Target, an anti-sigma factor antagonist from the Bacteroidota/Chlorobiota group: MQFSEERTGKFYVLNVSGRLDASTSSSFEEKLTSIIDSGEKNILINFKELDYISSMGLRVLLQAAKKVKVSQGSISLCEMKDNILEVFDIAGFTQVFQIYKTYNDAVA

Starting antibody Fv: VH: QVQLVQSGAEVKKPGASVKVSCKASGYIFTDYAIHWVRQAPGQGLEWMGEILPLLGNTNYNEKFKSRVTMTRDTSTSTVYMELSSLRSEDTAVYYCARFDADTRDILWGQGTTVTVSS VL: DIQMTQSPSSLSASVGDRVTITCRASQGVSSILAWYQQKPGKAPKLLIYSASNRQTGVPSRFSGSGSGTDFTFTISSLQPEDIATYYCQQYYGLRKTFGQGTKLEIK

Here is the predicted structure of the unmutated complex.
């Protein structure tokens, strides 16, 4: 699990690579919490390099969405592979997160 | 252990409303969407909508959107489905279901029979 | 709304027969389609997801195929315990819709 961060337009961008499973979910939670606590309100998570997400990874993402909503912010997602997007559709996350097909669509 | 337990059967008159409860246990209630599916006697399955309990977001089948309301109470791990302006065609068994998007496991409630008759 | 049309609505077959049920979507749903088995008085059971993937614990005689608008569900060798009603369901995007069902009987 690796992270990189950047600012583009209104977004604080978090690039995530590897797998979001039980062994990596705590580092993802710490990273997201740190970004939210630093005052970032418009967060974009780039999943282009994400290969897998477990129920634990989904839970971290939901809790982060709840946390950022308290400060009137939001979390948006982009670049999901088809298998990841299907999981998000089934989980009902499309009613919680703004999902962009591409990074360029999100930042345009 | 992991289960969804629904409220008991209801008999209603046309024009009334019904509110069916679905209590979750044995898992983290706020981590999963709950779907509602109904089945009229001798008929097929009909998806009514879903609720994501963490934030209360809902997504309704357009057929029911004007008459259905889904809510939740996180303190009791319970979701509710209320259907108003009941008609005889609403006579059905109503199921709640939790779909685990990771494992594709489906946890079904036992079903609640709602009978609408004059 | 995306309408799902199953064919046939009922089917009678012998043990050992190959059984085929089709499902047609009114517009493309990619491969985002499931097949369910429902026995009388029971909640539906998921057999196939993503058009062709068997759920854990589902016997290999059950299979699915297709993408876009046309989907097929097959039981390669019908067993007595396969008496049920079978439903397709598209879950493409926000709206989920079931086909009307196919009642499968032995003989």
């Amino acid at each position: 699990m690796q992270f990189s961060e950047e600012r583009t337009g209104k977004f604080y961008v978090l690039n995530v690579s590897g797998r979001l499973d039980a062994s990596t979910s705590s580092s993802f939670e710490e990273k997201l919490t740190s970004i939210i606590d630093s005052g970032e309100k418009n967060i974009l998570i780039n999943f282009k390099e994400l290969d897998y997400i477990s129920s634990m990874g989904l839970r971290v993402l939901l809790q982060a969405a709840k946390k950022v909503k308290v400060s009137q912010g939001s979390i948006s997602l982009c670049e999901m592979k088809d298998n990841i997007l299907e999981v998000f559709d089934i989980a009902g996350f499309t009613q919680v997160f703004q999902i962009y097909k591409t990074y360029n669509d999100a930042v345009a | 252990q992991v289960q969804l337990v629904q409220s008991g059967a209801e008999v209603k008159k046309p024009g009334a409303s019904v509110k069916v409860s679905c209590k979750a246990s044995g898992y983290i209630f706020t981590d999963y969407a709950i779907h509602w599916v109904r089945q009229a006697p001798g008929q097929g399955l009909e998806w009514m909508g879903e609720i994501l309990p963490l934030l209360g977001n809902t997504n309704y089948n357009e057929k029911f959107k004007s008459r259905v309301t889904m809510t939740r109470d996180t303190s009791t791990s319970t979701v509710y489905m209320e259907l108003s302006s009941l008609r005889s065609e609403d006579t059905a068994v109503y199921y709640c279901a939790r779909f685990d998007a990771d494992t594709r496991d489906i946890l079904w409630g036992q079903g609640t029979t709602v009978t609408v008759s004059s | 709304d995306i309408q799902m049309t199953q064919s046939p609505s009922s089917l009678s077959a012998s043990v050992g027969d190959r059984v085929t049920i089709t499902c047609r979507a009114s517009q493309g749903v990619s491969s985002i389609l499931a097949w369910y088995q429902q026995k009388p008085g029971k909640a539906p059971k998921l057999l196939i997801y993503s058009a062709s993937n068997r759920q854990t614990g589902v016997p290999s005689r059950f299979s699915g195929s297709g993408s876009g608008t046309d989907f097929t569900f097959t039981i390669s060798s019908l067993q007595p315990e396969d008496i049920a009603t079978y439903y397709c369901q598209q879950y493409y995007g926000l709206r989920k819709t079931f086909g009307q069902g196919t009642k499968l009987e032995i003989k």

The site is mostly helical. It includes the hydrophobic target residues Leu62, Val87, Ile90, Ala91, Phe93 and Val96, the acidic Asp82, Glu86 and Asp89, the basic Arg59 and Lys66, and the polar Tyr52, Ser54, Ser55, Thr94 and Gln95. The starting heavy chain (HC) places CDR-H2 against Leu62, Lys66, Phe93, Gln95 and Val96, while CDR-H3 reaches from Ser55 to Ile90. The light chain (LC) mainly meets Glu86, Ile90 and Thr94.

Antibody residues carry an HC or LC prefix and are numbered sequentially along each chain; unprefixed residues belong to the target. All structures and effects on binding described here come from computation, not experiment. Each design is made from, and compared with, the best one so far, called the parent.

LC L94F, in CDR-L3, gives a predicted loss. The leucine rests on Thr94, whereas the phenylalanine lies against Gln95. HC Leu54 picks up Gln63, but HC Asn57 loses its hydrogen bond to the Gln95 backbone. The larger ring may crowd a segment that CDR-H2 also grips, and the leucine stays.

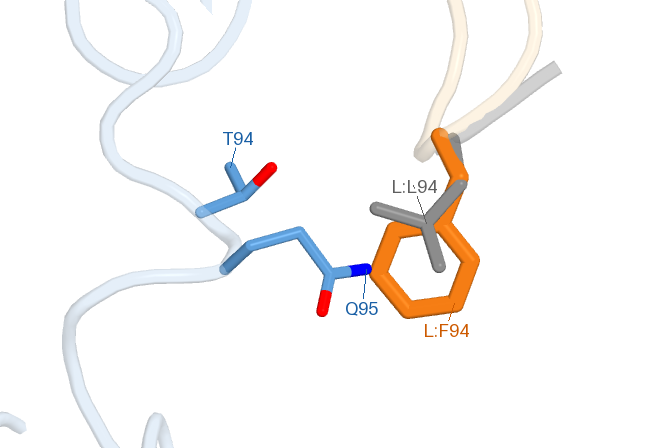
LC L94F beside Thr94 and Gln95, with the old side chain in gray, the new one in orange and target residues in blue. The close-ups each come from a single predicted structure, whose polar contacts are dashed; the text follows the consensus of the predictions, so the two can differ.

HC A33Y, in CDR-H1, is predicted to be strongly deleterious. The alanine only grazes Ala91, and with tyrosine the complex cannot be placed with confidence. There is probably too little room here for an aromatic ring. The swap is dropped.

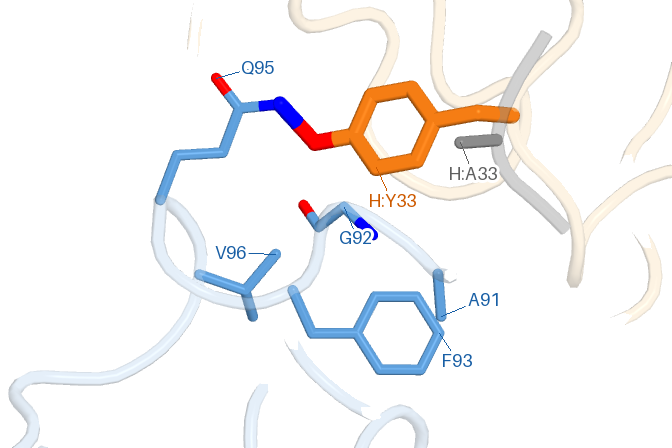
HC A33Y with Ala91, Gly92, Phe93, Gln95 and Val96.

With LC Y92K, in CDR-L3, predicted affinity is higher. The tyrosine has no lasting contact with the target, while the lysine just reaches Asp89, and HC Leu55 gains packing against Val96. Such light contact explains little, though a positive charge plausibly suits this acidic neighborhood. This design becomes the parent.

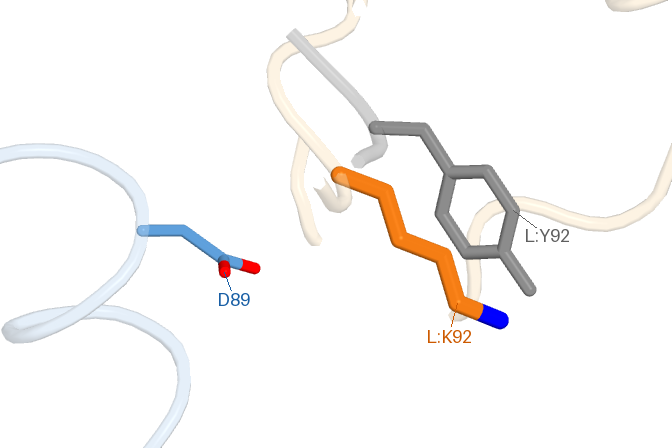
LC Y92K near Asp89.

HC R104N, in CDR-H3, brings a large predicted loss. The arginine forms a salt bridge with Glu86 and lies against Ile90; the shorter, neutral asparagine holds neither. CDR-H2 also loses contacts with Gln95 and Val96. Both the charge and the reach of arginine appear useful, and it is retained.

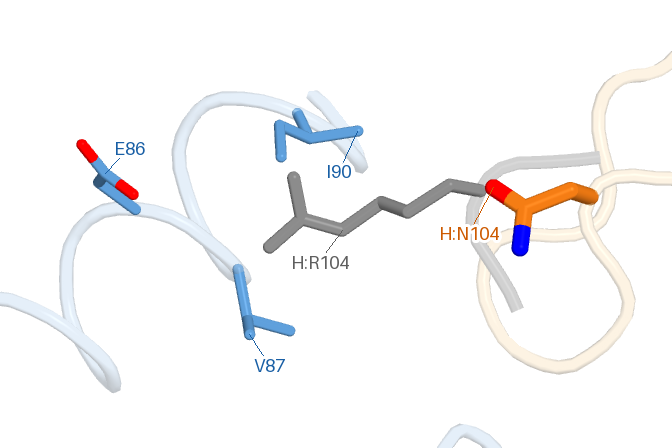
HC R104N with Glu86, Val87 and Ile90.

LC I32R, in CDR-L1, is predicted to be beneficial. In the parent, the isoleucine only brushes Glu86 and Asp89. The arginine makes salt bridges to Asp82 and Asp89 and packs against Glu86, so the gain likely comes from giving these carboxylates a polar partner long enough to reach them. The swap is carried forward with LC Y92K.

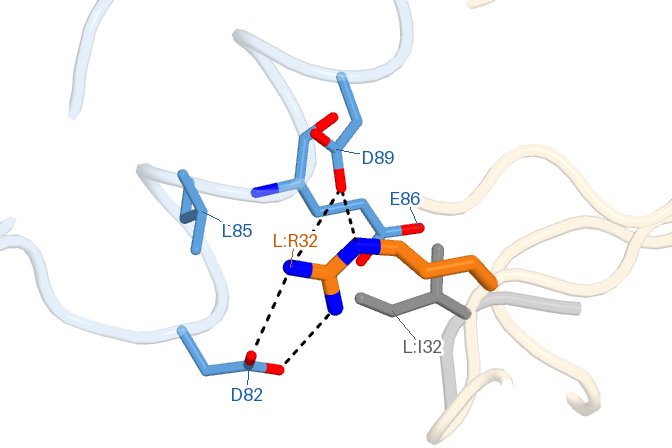
LC I32R with Asp82, Leu85, Glu86 and Asp89.

Combining HC G56D in CDR-H2 with HC F99S in CDR-H3 yields a predicted gain. Neither glycine nor aspartate at HC position 56 has a steady hold on the target, and the serine makes only marginal contact with Ile90, where the phenylalanine packs. The contacts do not explain the improvement, and neither swap can be credited alone. Both enter the parent.

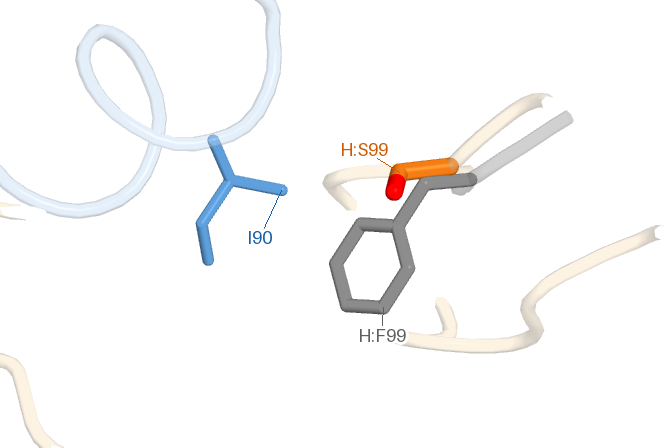
HC F99S next to Ile90.

LC R32H is predicted to be neutral. Histidine replaces the salt bridges to Asp82 and Asp89 with hydrogen bonds and packs against Asp82, Leu85 and Glu86. Asp82 also gains a hydrogen bond from LC Ser30 and a salt bridge from LC Lys92. Meanwhile, the heavy chain loses packing on Gln63 and the hydrogen bonds from HC Asn57 to Gln95 and HC Asp100 to Ser55. These changes may offset one another, and the acidic patch seems to accept either polar partner. The parent keeps arginine.

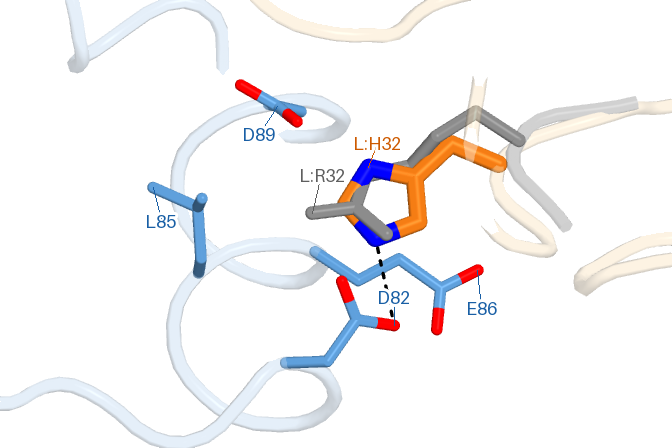
LC R32H with Asp82, Leu85, Glu86 and Asp89.

When LC R32S is paired with LC G93S, in CDR-L3, predicted affinity is much lower. LC Ser32 gives up both salt bridges and scarcely meets Glu86, while LC Ser93 lacks the glycine's backbone hydrogen bond to Asp89. HC Asp102 also loses a hydrogen bond to Ser55. Both swaps remove bonds to Asp89, so their shares of the loss cannot be separated. Neither is kept.

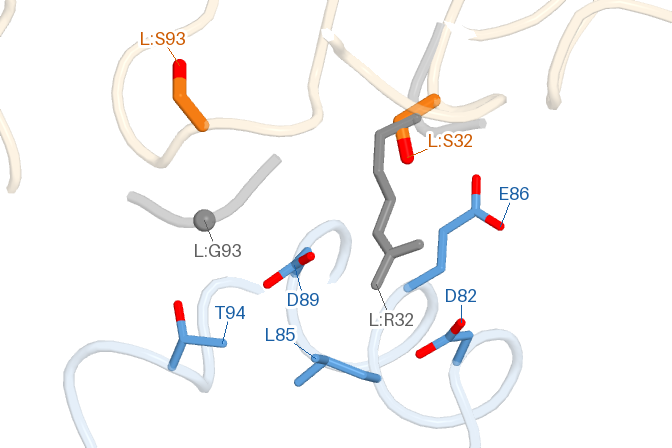
LC R32S and LC G93S with Asp82, Leu85, Glu86, Asp89 and Thr94.

A large predicted loss follows HC D100R, in CDR-H3. The aspartate hydrogen-bonds to Ser55, whereas the arginine design has no reliable modelled pose. That bond also disappears in the neutral LC R32H design, so added bulk or reversed charge is the likelier cause. The parent is unchanged.

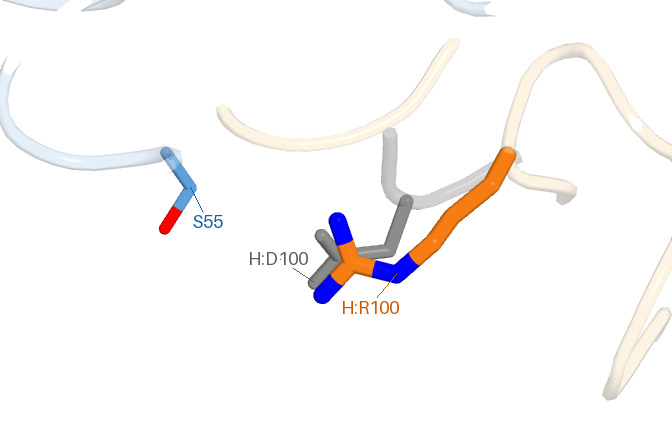
HC D100R beside Ser55.

HC D102H, in the same loop, leaves predicted affinity about the same. The aspartate hydrogen-bonds to Tyr52 and to the side chain and backbone of Ser55, and packs against Ser54 and Ser55. Histidine keeps that packing and one Ser55 bond, adds contact with Leu58, and bonds to the Ile53 backbone instead of Tyr52. The bond from HC Asp100 to Ser55 is lost. Hydrogen bonding seems to matter more here than negative charge, but the swap is not adopted.

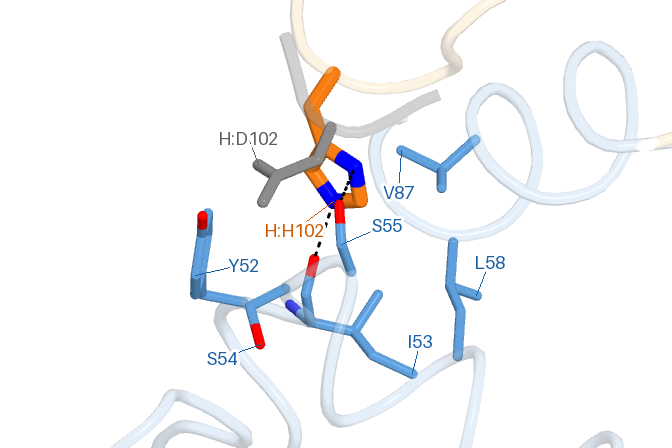
HC D102H with Tyr52, Ile53, Ser54, Ser55, Leu58 and Val87.

Together, HC L55Y in CDR-H2 and LC S31H in CDR-L1 are predicted to be strongly deleterious. The tyrosine retains the leucine's packing on Lys66 and Val96, adds Leu62, and hydrogen-bonds to the backbones of Leu62 and Lys66. However, HC Leu54 loses Lys66, and HC Asn57 loses both its bond and its packing with Gln95. Serine and histidine at LC position 31 alike only skim Glu86. The tyrosine may displace its neighbors, though it is not tested alone. Both swaps are discarded.

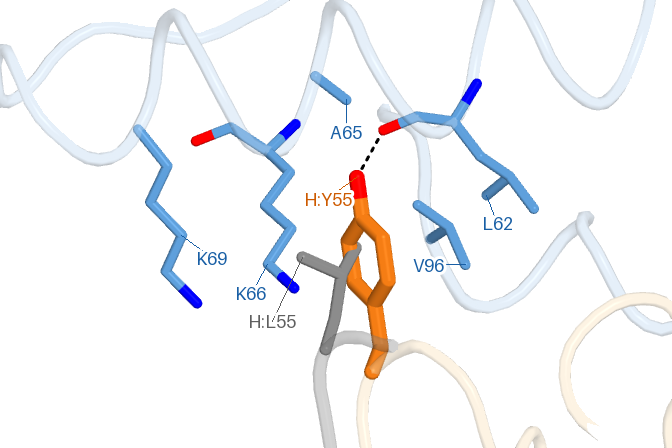
HC L55Y with Leu62, Ala65, Lys66, Lys69 and Val96.

For HC E50G, in CDR-H2, predicted affinity is far lower. The glutamate lightly touches Gly92 and Gln95, and glycine has no stable contact. LC Arg32 gains contacts with Asp82 and Asp89, but HC Asn57 and HC Asp100 lose their hydrogen bonds and HC Ala101 leaves Val87. The glutamate's own contacts seem too slight to account for this; it may instead support the surrounding loops. It remains in place.

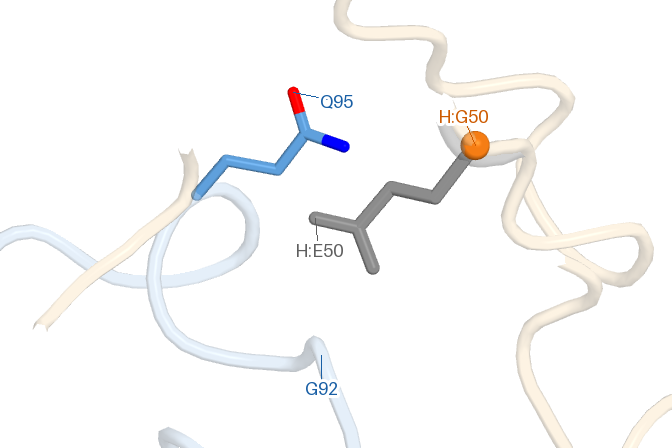
HC E50G with Gly92 and Gln95.

LC G93K produces a large predicted loss. The glycine's backbone bond to Asp89 disappears, and the lysine finds no steady partner despite the nearby acids. LC Leu94 comes off Thr94, and hydrogen bonds from HC Asn57 to Gln95 and HC Asp102 to Ser55 are lost. The loop may need a conformation or a close approach that only glycine readily allows. The swap is rejected.

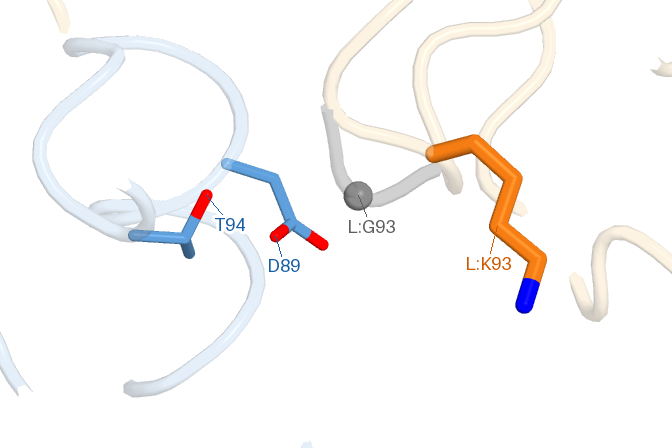
LC G93K with Asp89 and Thr94.

HC A33P is predicted to be neutral. Proline packs against Ala91, which alanine only grazes, while the bond from HC Asp100 to Ser55 is lost. Taken with HC A33Y, this suggests room for a compact side chain but not a bulky one. Alanine is retained.

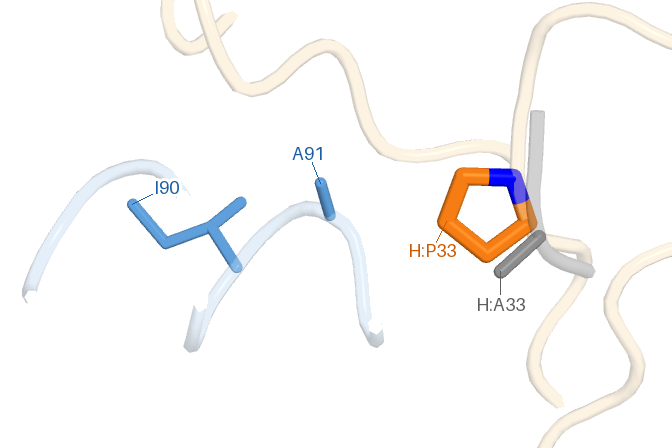
HC A33P with Ile90 and Ala91.

LC G93R is predicted to be strongly deleterious. The backbone bond to Asp89 is again lost, and the arginine makes no lasting contact. The antibody shifts on the target, with HC Asn57 losing its bond to Gln95 and HC Ala101 its packing on Val87. Every design replacing this glycine loses the Asp89 bond, which points to a backbone requirement that positive charge cannot make up for. The parent stands.

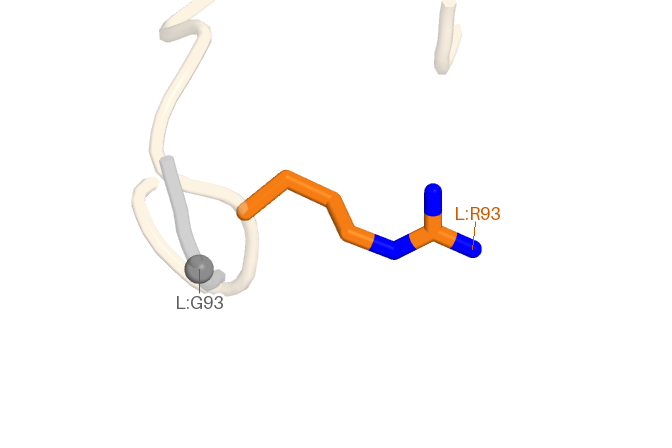
LC G93R, with the parent laid onto the new pose and no target residue near enough to be drawn.

The best design carries LC I32R, LC Y92K, HC G56D and HC F99S. Its modelled interface is confident, and its predicted affinity is much higher than that of the starting antibody.

Final sequence: VH: QVQLVQSGAEVKKPGASVKVSCKASGYIFTDYAIHWVRQAPGQGLEWMGEILPLLDNTNYNEKFKSRVTMTRDTSTSTVYMELSSLRSEDTAVYYCARSDADTRDILWGQGTTVTVSS VL: DIQMTQSPSSLSASVGDRVTITCRASQGVSSRLAWYQQKPGKAPKLLIYSASNRQTGVPSRFSGSGSGTDFTFTISSLQPEDIATYYCQQYKGLRKTFGQGTKLEIK

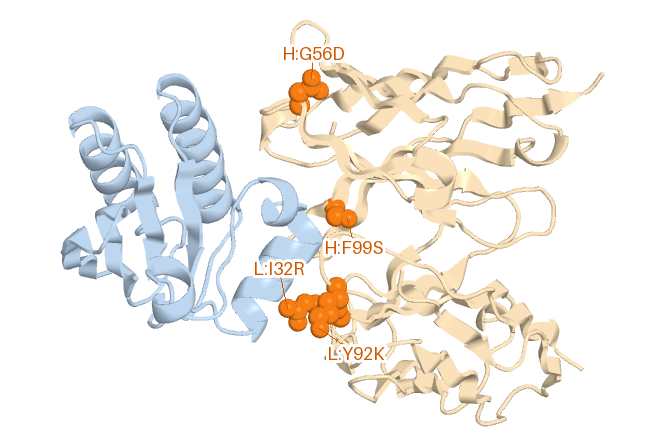
The final complex, with the target in pale blue, the antibody in pale orange and side chains that differ from the start as orange spheres.

The predictions favor a binder that meets Asp82, Glu86 and Asp89 with positive or hydrogen-bonding side chains: arginine at HC 104, arginine or histidine at LC 32, and lysine nearby at LC 92. In the final model, LC Ser50 and LC Tyr91 also bond to Glu86, and LC Gly93 and LC Lys96 to Asp89. Around Ser55, the predictions favor aspartate at HC 100 and a hydrogen-bonding residue, aspartate or histidine, at HC 102. The hydrophobic surface is covered by HC Leu52, HC Leu54, HC Leu55 and HC Ala101, while HC Asn57 and HC Thr58 hold Gln95 and HC Asp31 pairs with Arg59.

The predictions also favor keeping glycine at LC 93, glutamate at HC 50, leucine at LC 94 and a compact residue at HC 33. They disfavor aromatic bulk at HC 33 and LC 94, trading HC Arg104 for a short neutral residue, and positive charge placed indiscriminately, as at HC 100 or LC 93.